Researcher: Which surface does the binder cover on this target, a PadR N-terminal domain-containing transcription regulator from the Bacteroidota/Chlorobiota group?

The target sequence: MRTLTKLEEYVLLAILNLKENAYLVTIQEFLDKQAYNPLSFGTLHVLLRRLEHAELIKHYVGEATSKRGGKAIKYYELTKLGIEALKEIEKVNSAMWINFSELV

The starting minibinder, 92 residues long: MLSTEELLKLIEEKMDELRYFLLYELEDNDESDERLARILDEVIDYAEQFLAQFEPDDEEEEEMAEDVAANLADARAAKRETEAERARRRAQ

Co-folded model of the target and the binder:
Amino acid sequence: MRTLTKLEEYVLLAILNLKENAYLVTIQEFLDKQAYNPLSFGTLHVLLRRLEHAELIKHYVGEATSKRGGKAIKYYELTKLGIEALKEIEKVNSAMWINFSELV
Amino acid sequence: MLSTEELLKLIEEKMDELRYFLLYELEDNDESDERLARILDEVIDYAEQFLAQFEPDDEEEEEMAEDVAANLADARAAKRETEAERARRRAQ
């Protein structure tokens, strides 16, 4: 399983939580609320393209139409590999944090 | 030579155009990526011009310059990814 950056992990989690409503705006808004630091659309676009090339996410065009000024909504969803990557991260994280609350 | 105020306005306008394009117009084909690359080139050009001549005078202006530098870095990364995708399509 390849190692994800923290930001890549957060993008996958955003897509997971947004379910069938994960697109550029909603992913950015979700991350902004959780991480307290806004991401530019350019940065998010790069992350999404990288994650798609890694086969951790895929896109589909749900309501794209070119007839009314080229509006296209590209939705994202996790692949099986993306879900497996998150499960591995959660497993390792749980192991590393096992006694944190007791020790602080 | 455009003033720093004119360049800042142009950067803002192009960032809005980029946002709209990424959200509503980007498609998974070379023509779309070519248009994206052109928008990104304009952001890069204006941001480079701004940073080459802008001399921040206080902390607020230093933050503004940092924001433009961040936009430039983001646009350069998006441009590299866009050109990589175009190259991958040509190789198929």

Modeller: It covers a mostly helical surface, including the target's Leu24, Val25 and much of the stretch from Phe41 to His53, together with nearby loops and the strand residues Val61 and Ala72 to Lys74. All structures and outcomes here come from computer predictions of the interface, not from measurement.

Researcher: Each step alters the parent, meaning the best binder so far. What does L22E do in helix 1?

Modeller: The starting design has no reliable placement on the target, so Leu22 has no assignable contacts. The predicted effect is negative. The variant cannot be placed either, leaving the cause unclear.

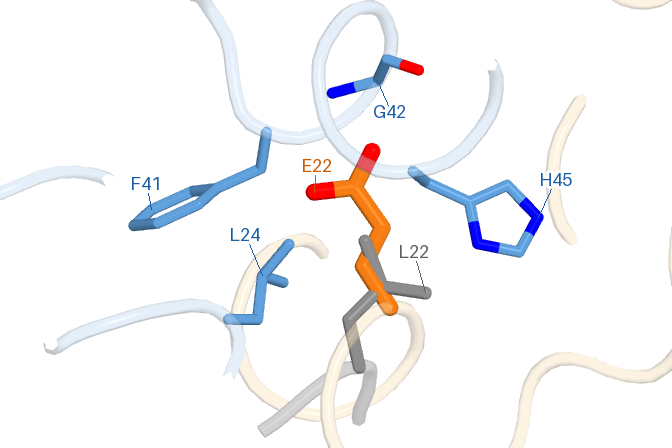
L22E near the target's Leu24, Phe41 and His45, with the old side chain gray, the new one orange and target residues blue. Dashes in these pictures mark polar contacts in a single prediction; the description keeps to bonds found in a majority of the models.

Researcher: What about D33W in helix 2 with D74N in helix 3?

Modeller: Neither aspartate has known partners in this parent. The pair underperforms in silico, again without a dependable pose to explain why.

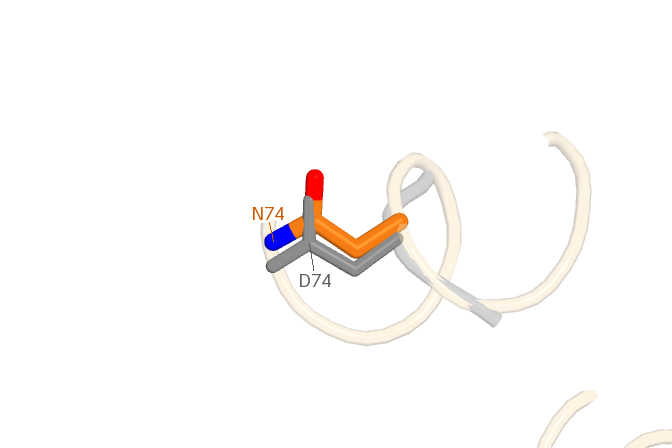
D74N, with the old binder laid onto the new pose.

Researcher: And L23S, in helix 1?

Modeller: The contacts of the binder's Leu23 are likewise undefined. Serine scores below the parent, and the placement stays uncertain.

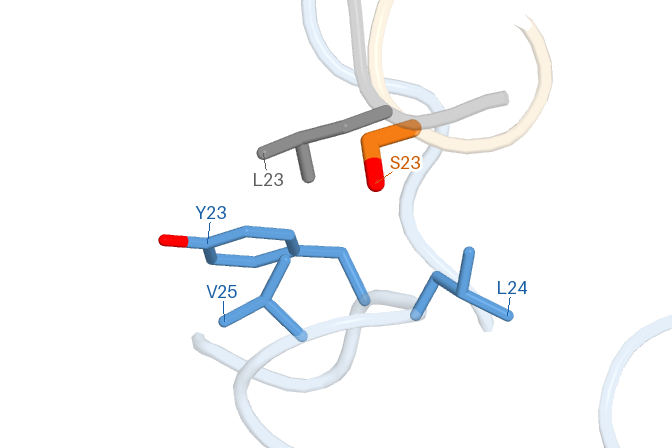
L23S beside the target's Tyr23, Leu24 and Val25.

Researcher: How does R19K in helix 1 fare with S32N in helix 2?

Modeller: Arg19 and Ser32 have no assignable partners. This step comes out far ahead in the prediction and becomes the parent. The binder now has a defined pose, with Lys19 against the target's Phe41 and Asn32 making no lasting contact. Lysine's flexible hydrocarbon stem may suit that ring, but neither substitution can be credited alone.

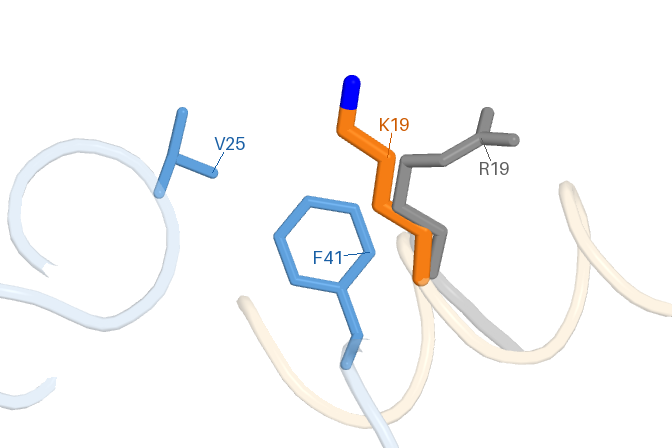
R19K with the target's Val25 and Phe41.

Researcher: What happens with K19A and L23G together?

Modeller: Lys19 rests on the target's Phe41, and Leu23 on the target's Tyr23, Val25 and Ile73. The variant scores far below the parent and loses its defined pose. Both substitutions remove packing surface, and glycine may also loosen helix 1.

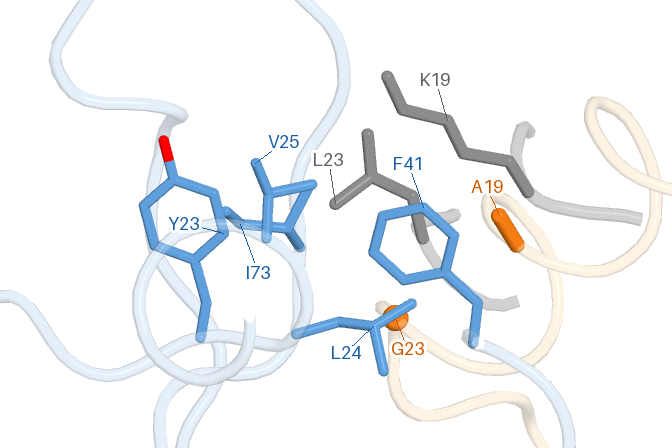
K19A and L23G laid onto the earlier pose, near the target's Tyr23, Val25, Phe41 and Ile73.

Researcher: And E85R, in helix 3?

Modeller: Glu85 lies against the target's Arg49. The predicted effect is strongly negative. No reliable placement remains, plausibly because the new arginine faces another positive charge.

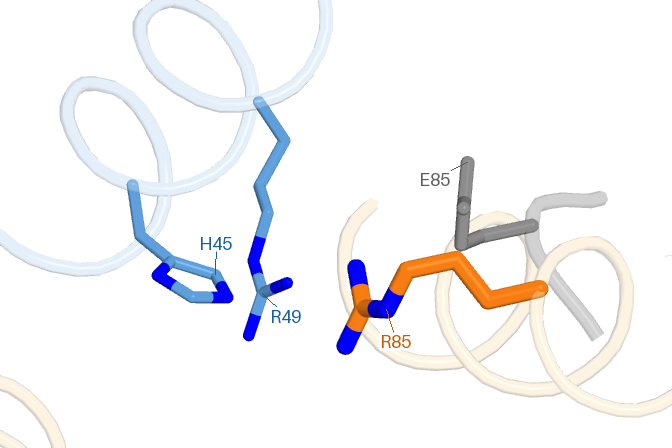
E85R near the target's His45 and Arg49.

Researcher: What does E85K do there?

Modeller: It replaces the same glutamate beside the target's Arg49. Lysine also comes out far behind in the prediction, with an unresolved pose. Two differently shaped positive side chains give the same result, which points to charge as the problem.

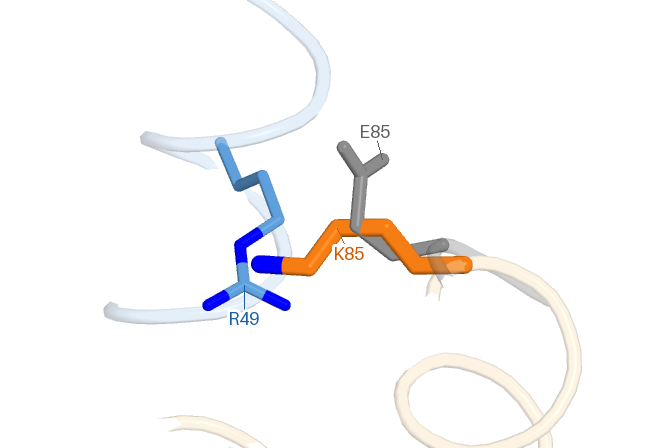
E85K laid onto the earlier pose, beside the target's Arg49.

Researcher: How about L26M with D74E?

Modeller: Leu26, in the loop after helix 1, nestles against the target's Val61, Ala72 and Ile73. The binder's Asp74 touches the target's Ser40 and hydrogen-bonds to it and to Thr43. The pair underperforms heavily in silico and cannot be placed with confidence. Longer side chains may spoil the fit despite similar chemistry, though either substitution could be responsible.

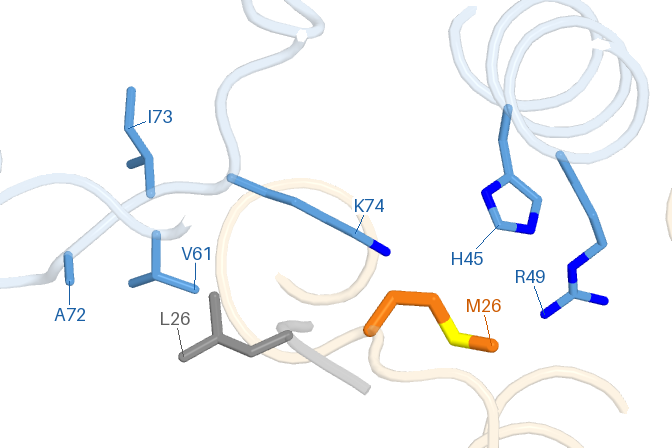
L26M among the target's Val61, Ala72, Ile73 and Lys74.

Researcher: What about R88S, toward the end of helix 3?

Modeller: Arg88 only grazes the target's His53. Serine scores below the parent. It makes no steady contact, and elsewhere the binder's Glu25 loses its salt bridge to the target's Lys74. These changes do not clearly explain the result.

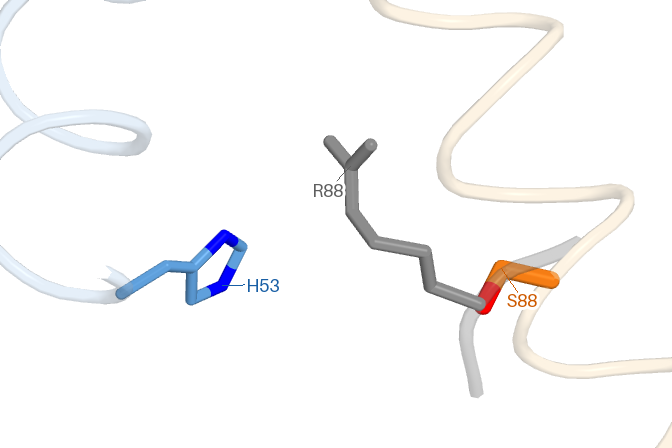
R88S near the target's His53.

Researcher: How does L23G fare with I39L?

Modeller: The binder's Leu23 lies against the target's Tyr23, Val25 and Ile73, while its Ile39 in helix 2 has no lasting partner on the target. The pair comes out far behind in the prediction, and the pose becomes uncertain. Both steps containing Gly23 end this way, which suggests that leucine's packing or its support of the helix matters, though neither isolates that substitution.

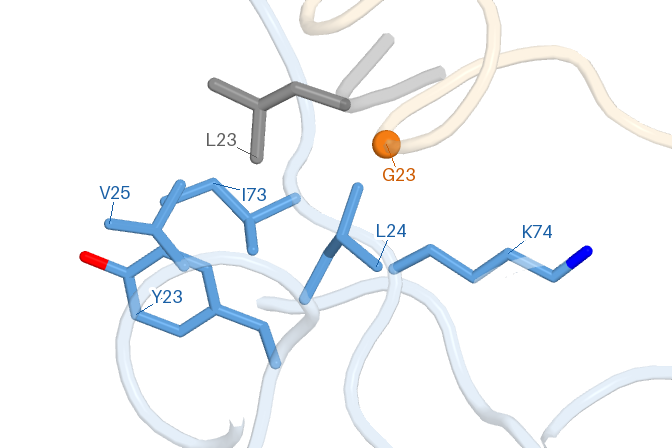
L23G near the target's Tyr23, Leu24, Val25 and Ile73.

Researcher: And L26V on its own?

Modeller: Leu26 covers the target's Val61, Ala72 and Ile73. The predicted effect is negative. Valine keeps the target's Val61 and Ile73 but trades Ala72 for Lys74, and the binder's Glu25 again loses its salt bridge. The shorter, beta-branched side chain probably seats the loop differently on the strands.

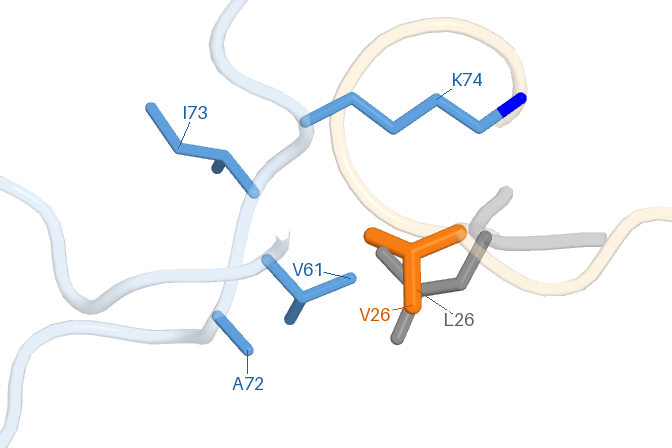
L26V with the target's Val61, Ala72, Ile73 and Lys74.

Researcher: What does E25Q do in the same loop?

Modeller: Glu25 forms that salt bridge with the target's Lys74. Glutamine outperforms it in silico and is carried forward in the new parent. Gln25 only brushes the target's His45, Arg49 and Lys74, so contacts do not explain the gain. Perhaps the bridge hardly repays the cost of stripping water from the charges. Its loss alone is thus a doubtful explanation for R88S and L26V.

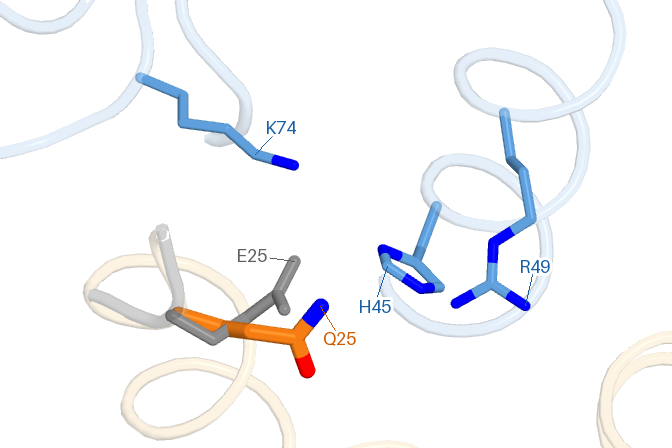
E25Q near the target's His45, Arg49 and Lys74.

Researcher: And D28E, further along the loop?

Modeller: Asp28 makes a salt bridge with the target's Arg49. The variant comes out far behind in the prediction, with no dependable pose. Since the charge is unchanged, aspartate's shorter reach or its influence on loop shape probably matters.

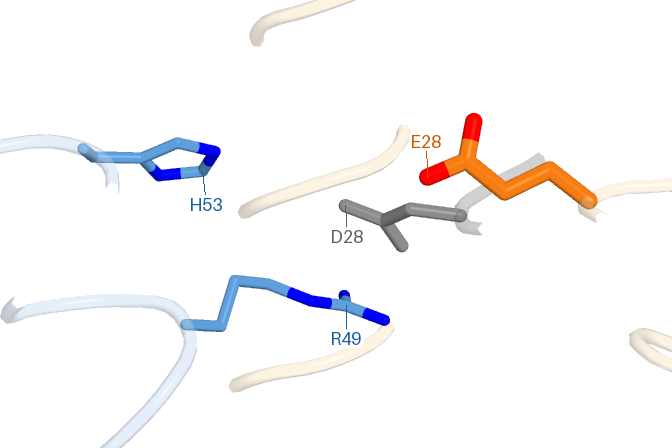
D28E laid onto the earlier pose, near the target's Arg49 and His53.

Researcher: How does L22V fare with N71E?

Modeller: Leu22 sits against the target's Phe41 and His45, while Asn71 in helix 3 has no steady partner. Together they score below the parent. Val22 keeps those contacts and adds the target's Leu24, and Glu71 skims the target's Ser40. The binder's Leu18 and Leu23 gain packing on the target's Gly42 and Leu24 respectively, and its Asp74 gains a backbone hydrogen bond to the target's Thr43. Extra contacts evidently need not help. Valine's weaker preference for helices may contribute, but its effect is not isolated.

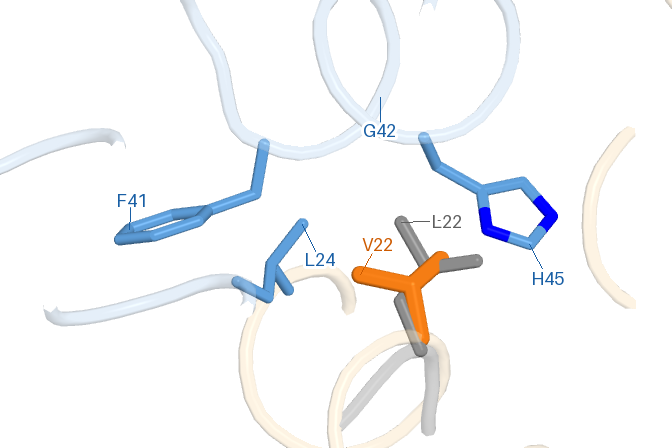
L22V beside the target's Leu24, Phe41, Gly42 and His45.

Researcher: What about L22H?

Modeller: The parent still has Leu22 against the target's Phe41 and His45. Histidine has a large negative predicted effect, and the placement becomes uncertain. A rigid, polar ring likely fits this spot less well than a hydrophobic leucine.

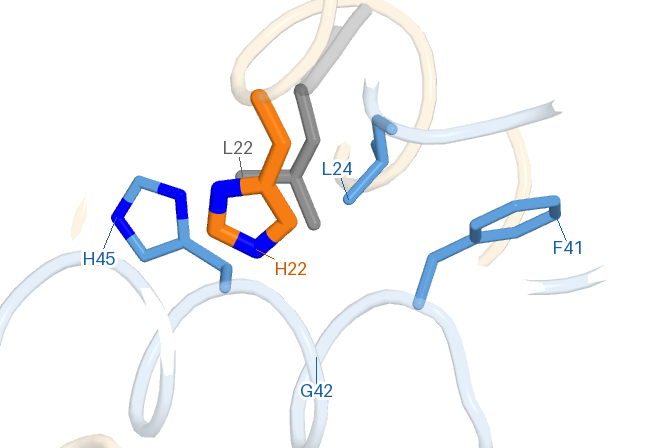
L22H beside the target's Leu24, Phe41, Gly42 and His45.

Researcher: And A77W, in helix 3?

Modeller: Ala77 makes no persistent contact with the target. Tryptophan comes out ahead in the prediction and joins the parent. It lies against the target's Thr43, Val46 and Arg50, so its broad ring seems to fill space that alanine leaves empty.

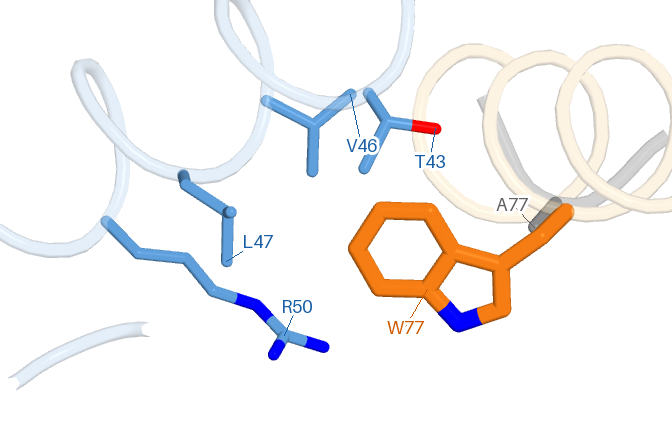
A77W with the target's Thr43, Val46, Leu47 and Arg50.

Researcher: What does W77L do?

Modeller: Trp77 spans the target's Thr43, Val46 and Arg50. Leucine underperforms in silico and holds none of those contacts steadily. Hydrophobic character appears insufficient here without tryptophan's size and reach.

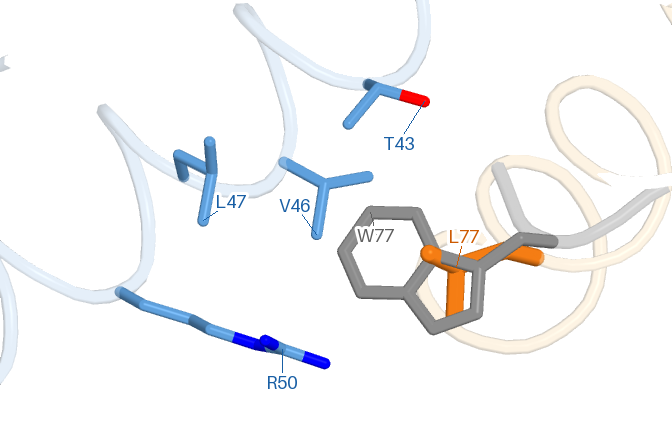
W77L with the target's Thr43, Val46, Leu47 and Arg50.

Researcher: How about D28I?

Modeller: Asp28 both leans on the target's Arg49 and pairs with its charge. Isoleucine scores far below the parent, leaving no trustworthy pose. It cannot form a salt bridge, and taken with D28E this suggests that the position needs aspartate's geometry, probably along with its charge.

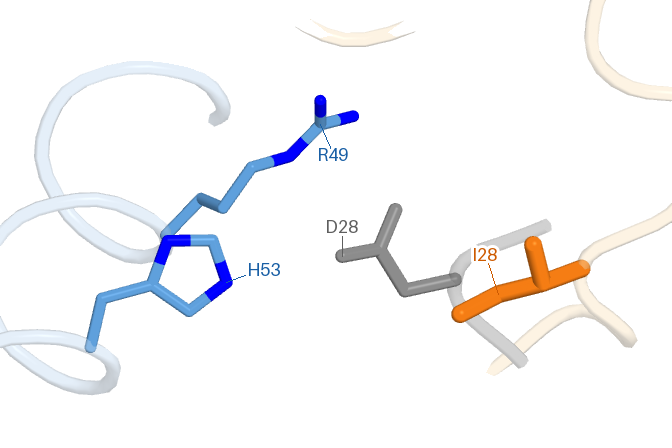
D28I laid onto the earlier pose, near the target's Arg49 and His53.

Researcher: And D33E, in helix 2?

Modeller: Asp33 also forms a salt bridge with the target's Arg49. The predicted effect is negative. Glu33 keeps the bridge, and the binder's Glu85 gains one to the same arginine, so the contacts do not account for the decline.

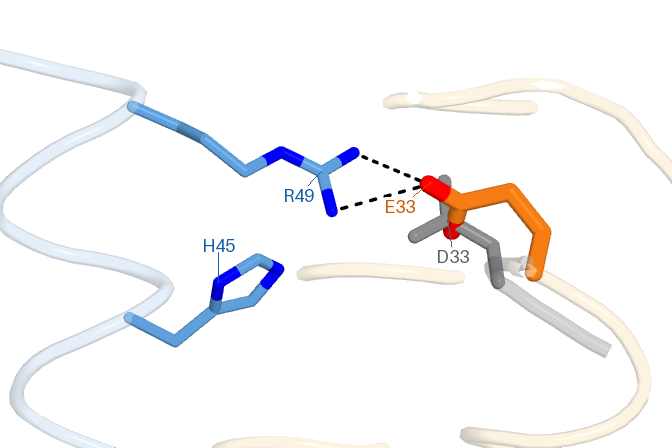
D33E near the target's His45 and Arg49.

Researcher: Which design is best overall?

Modeller: The one carrying R19K, E25Q, S32N and A77W. It scores far above the start, and its predicted interface is confident.

Its sequence: MLSTEELLKLIEEKMDELKYFLLYQLEDNDENDERLARILDEVIDYAEQFLAQFEPDDEEEEEMAEDVAANLADARWAKRETEAERARRRAQ

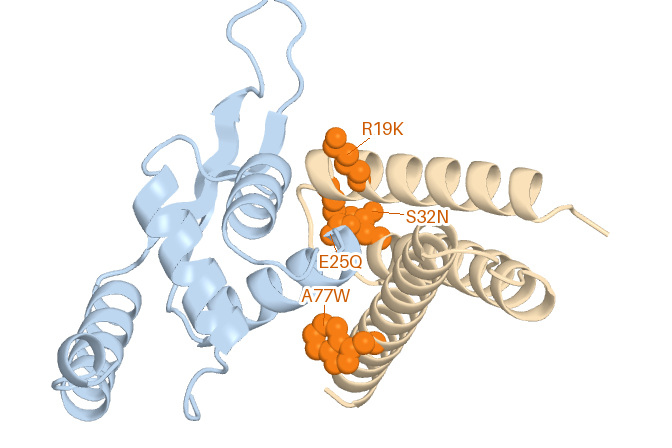
The whole final complex, with the target pale blue, the binder pale orange and side chains that differ from the start as orange spheres.

Researcher: What does this target want from a binder?

Modeller: The predictions favor close hydrophobic packing from helix 1 and the following loop. Lys19 covers the target's Val25 and Phe41, Leu22 its Phe41 and His45, Leu23 its Tyr23, Val25 and Ile73, and Leu26 its Val61, Ala72 and Ile73. The binder's Tyr24 adds packing on the target's Lys71 and Ile73.

They also favor acidic side chains around the target's Arg49, with the binder's Asp28 and Asp33 forming salt bridges and Glu85 lying alongside. On helix 3, a large aromatic at position 77 reaches the target's Thr43, Val46 and Arg50. Nearby, the binder's Glu81 pairs with that arginine, while its Asp74 and Ala78 touch the target's Ser40 and Gly42. At binder position 25, neutral glutamine is preferred to glutamate despite the lost salt bridge.

In the binder, the predictions argue against positive charge at 85, histidine at 22, and smaller side chains at 23, 26 or 77. They also disfavor lengthening the aspartates at 28 and 33, where keeping the charge is not enough.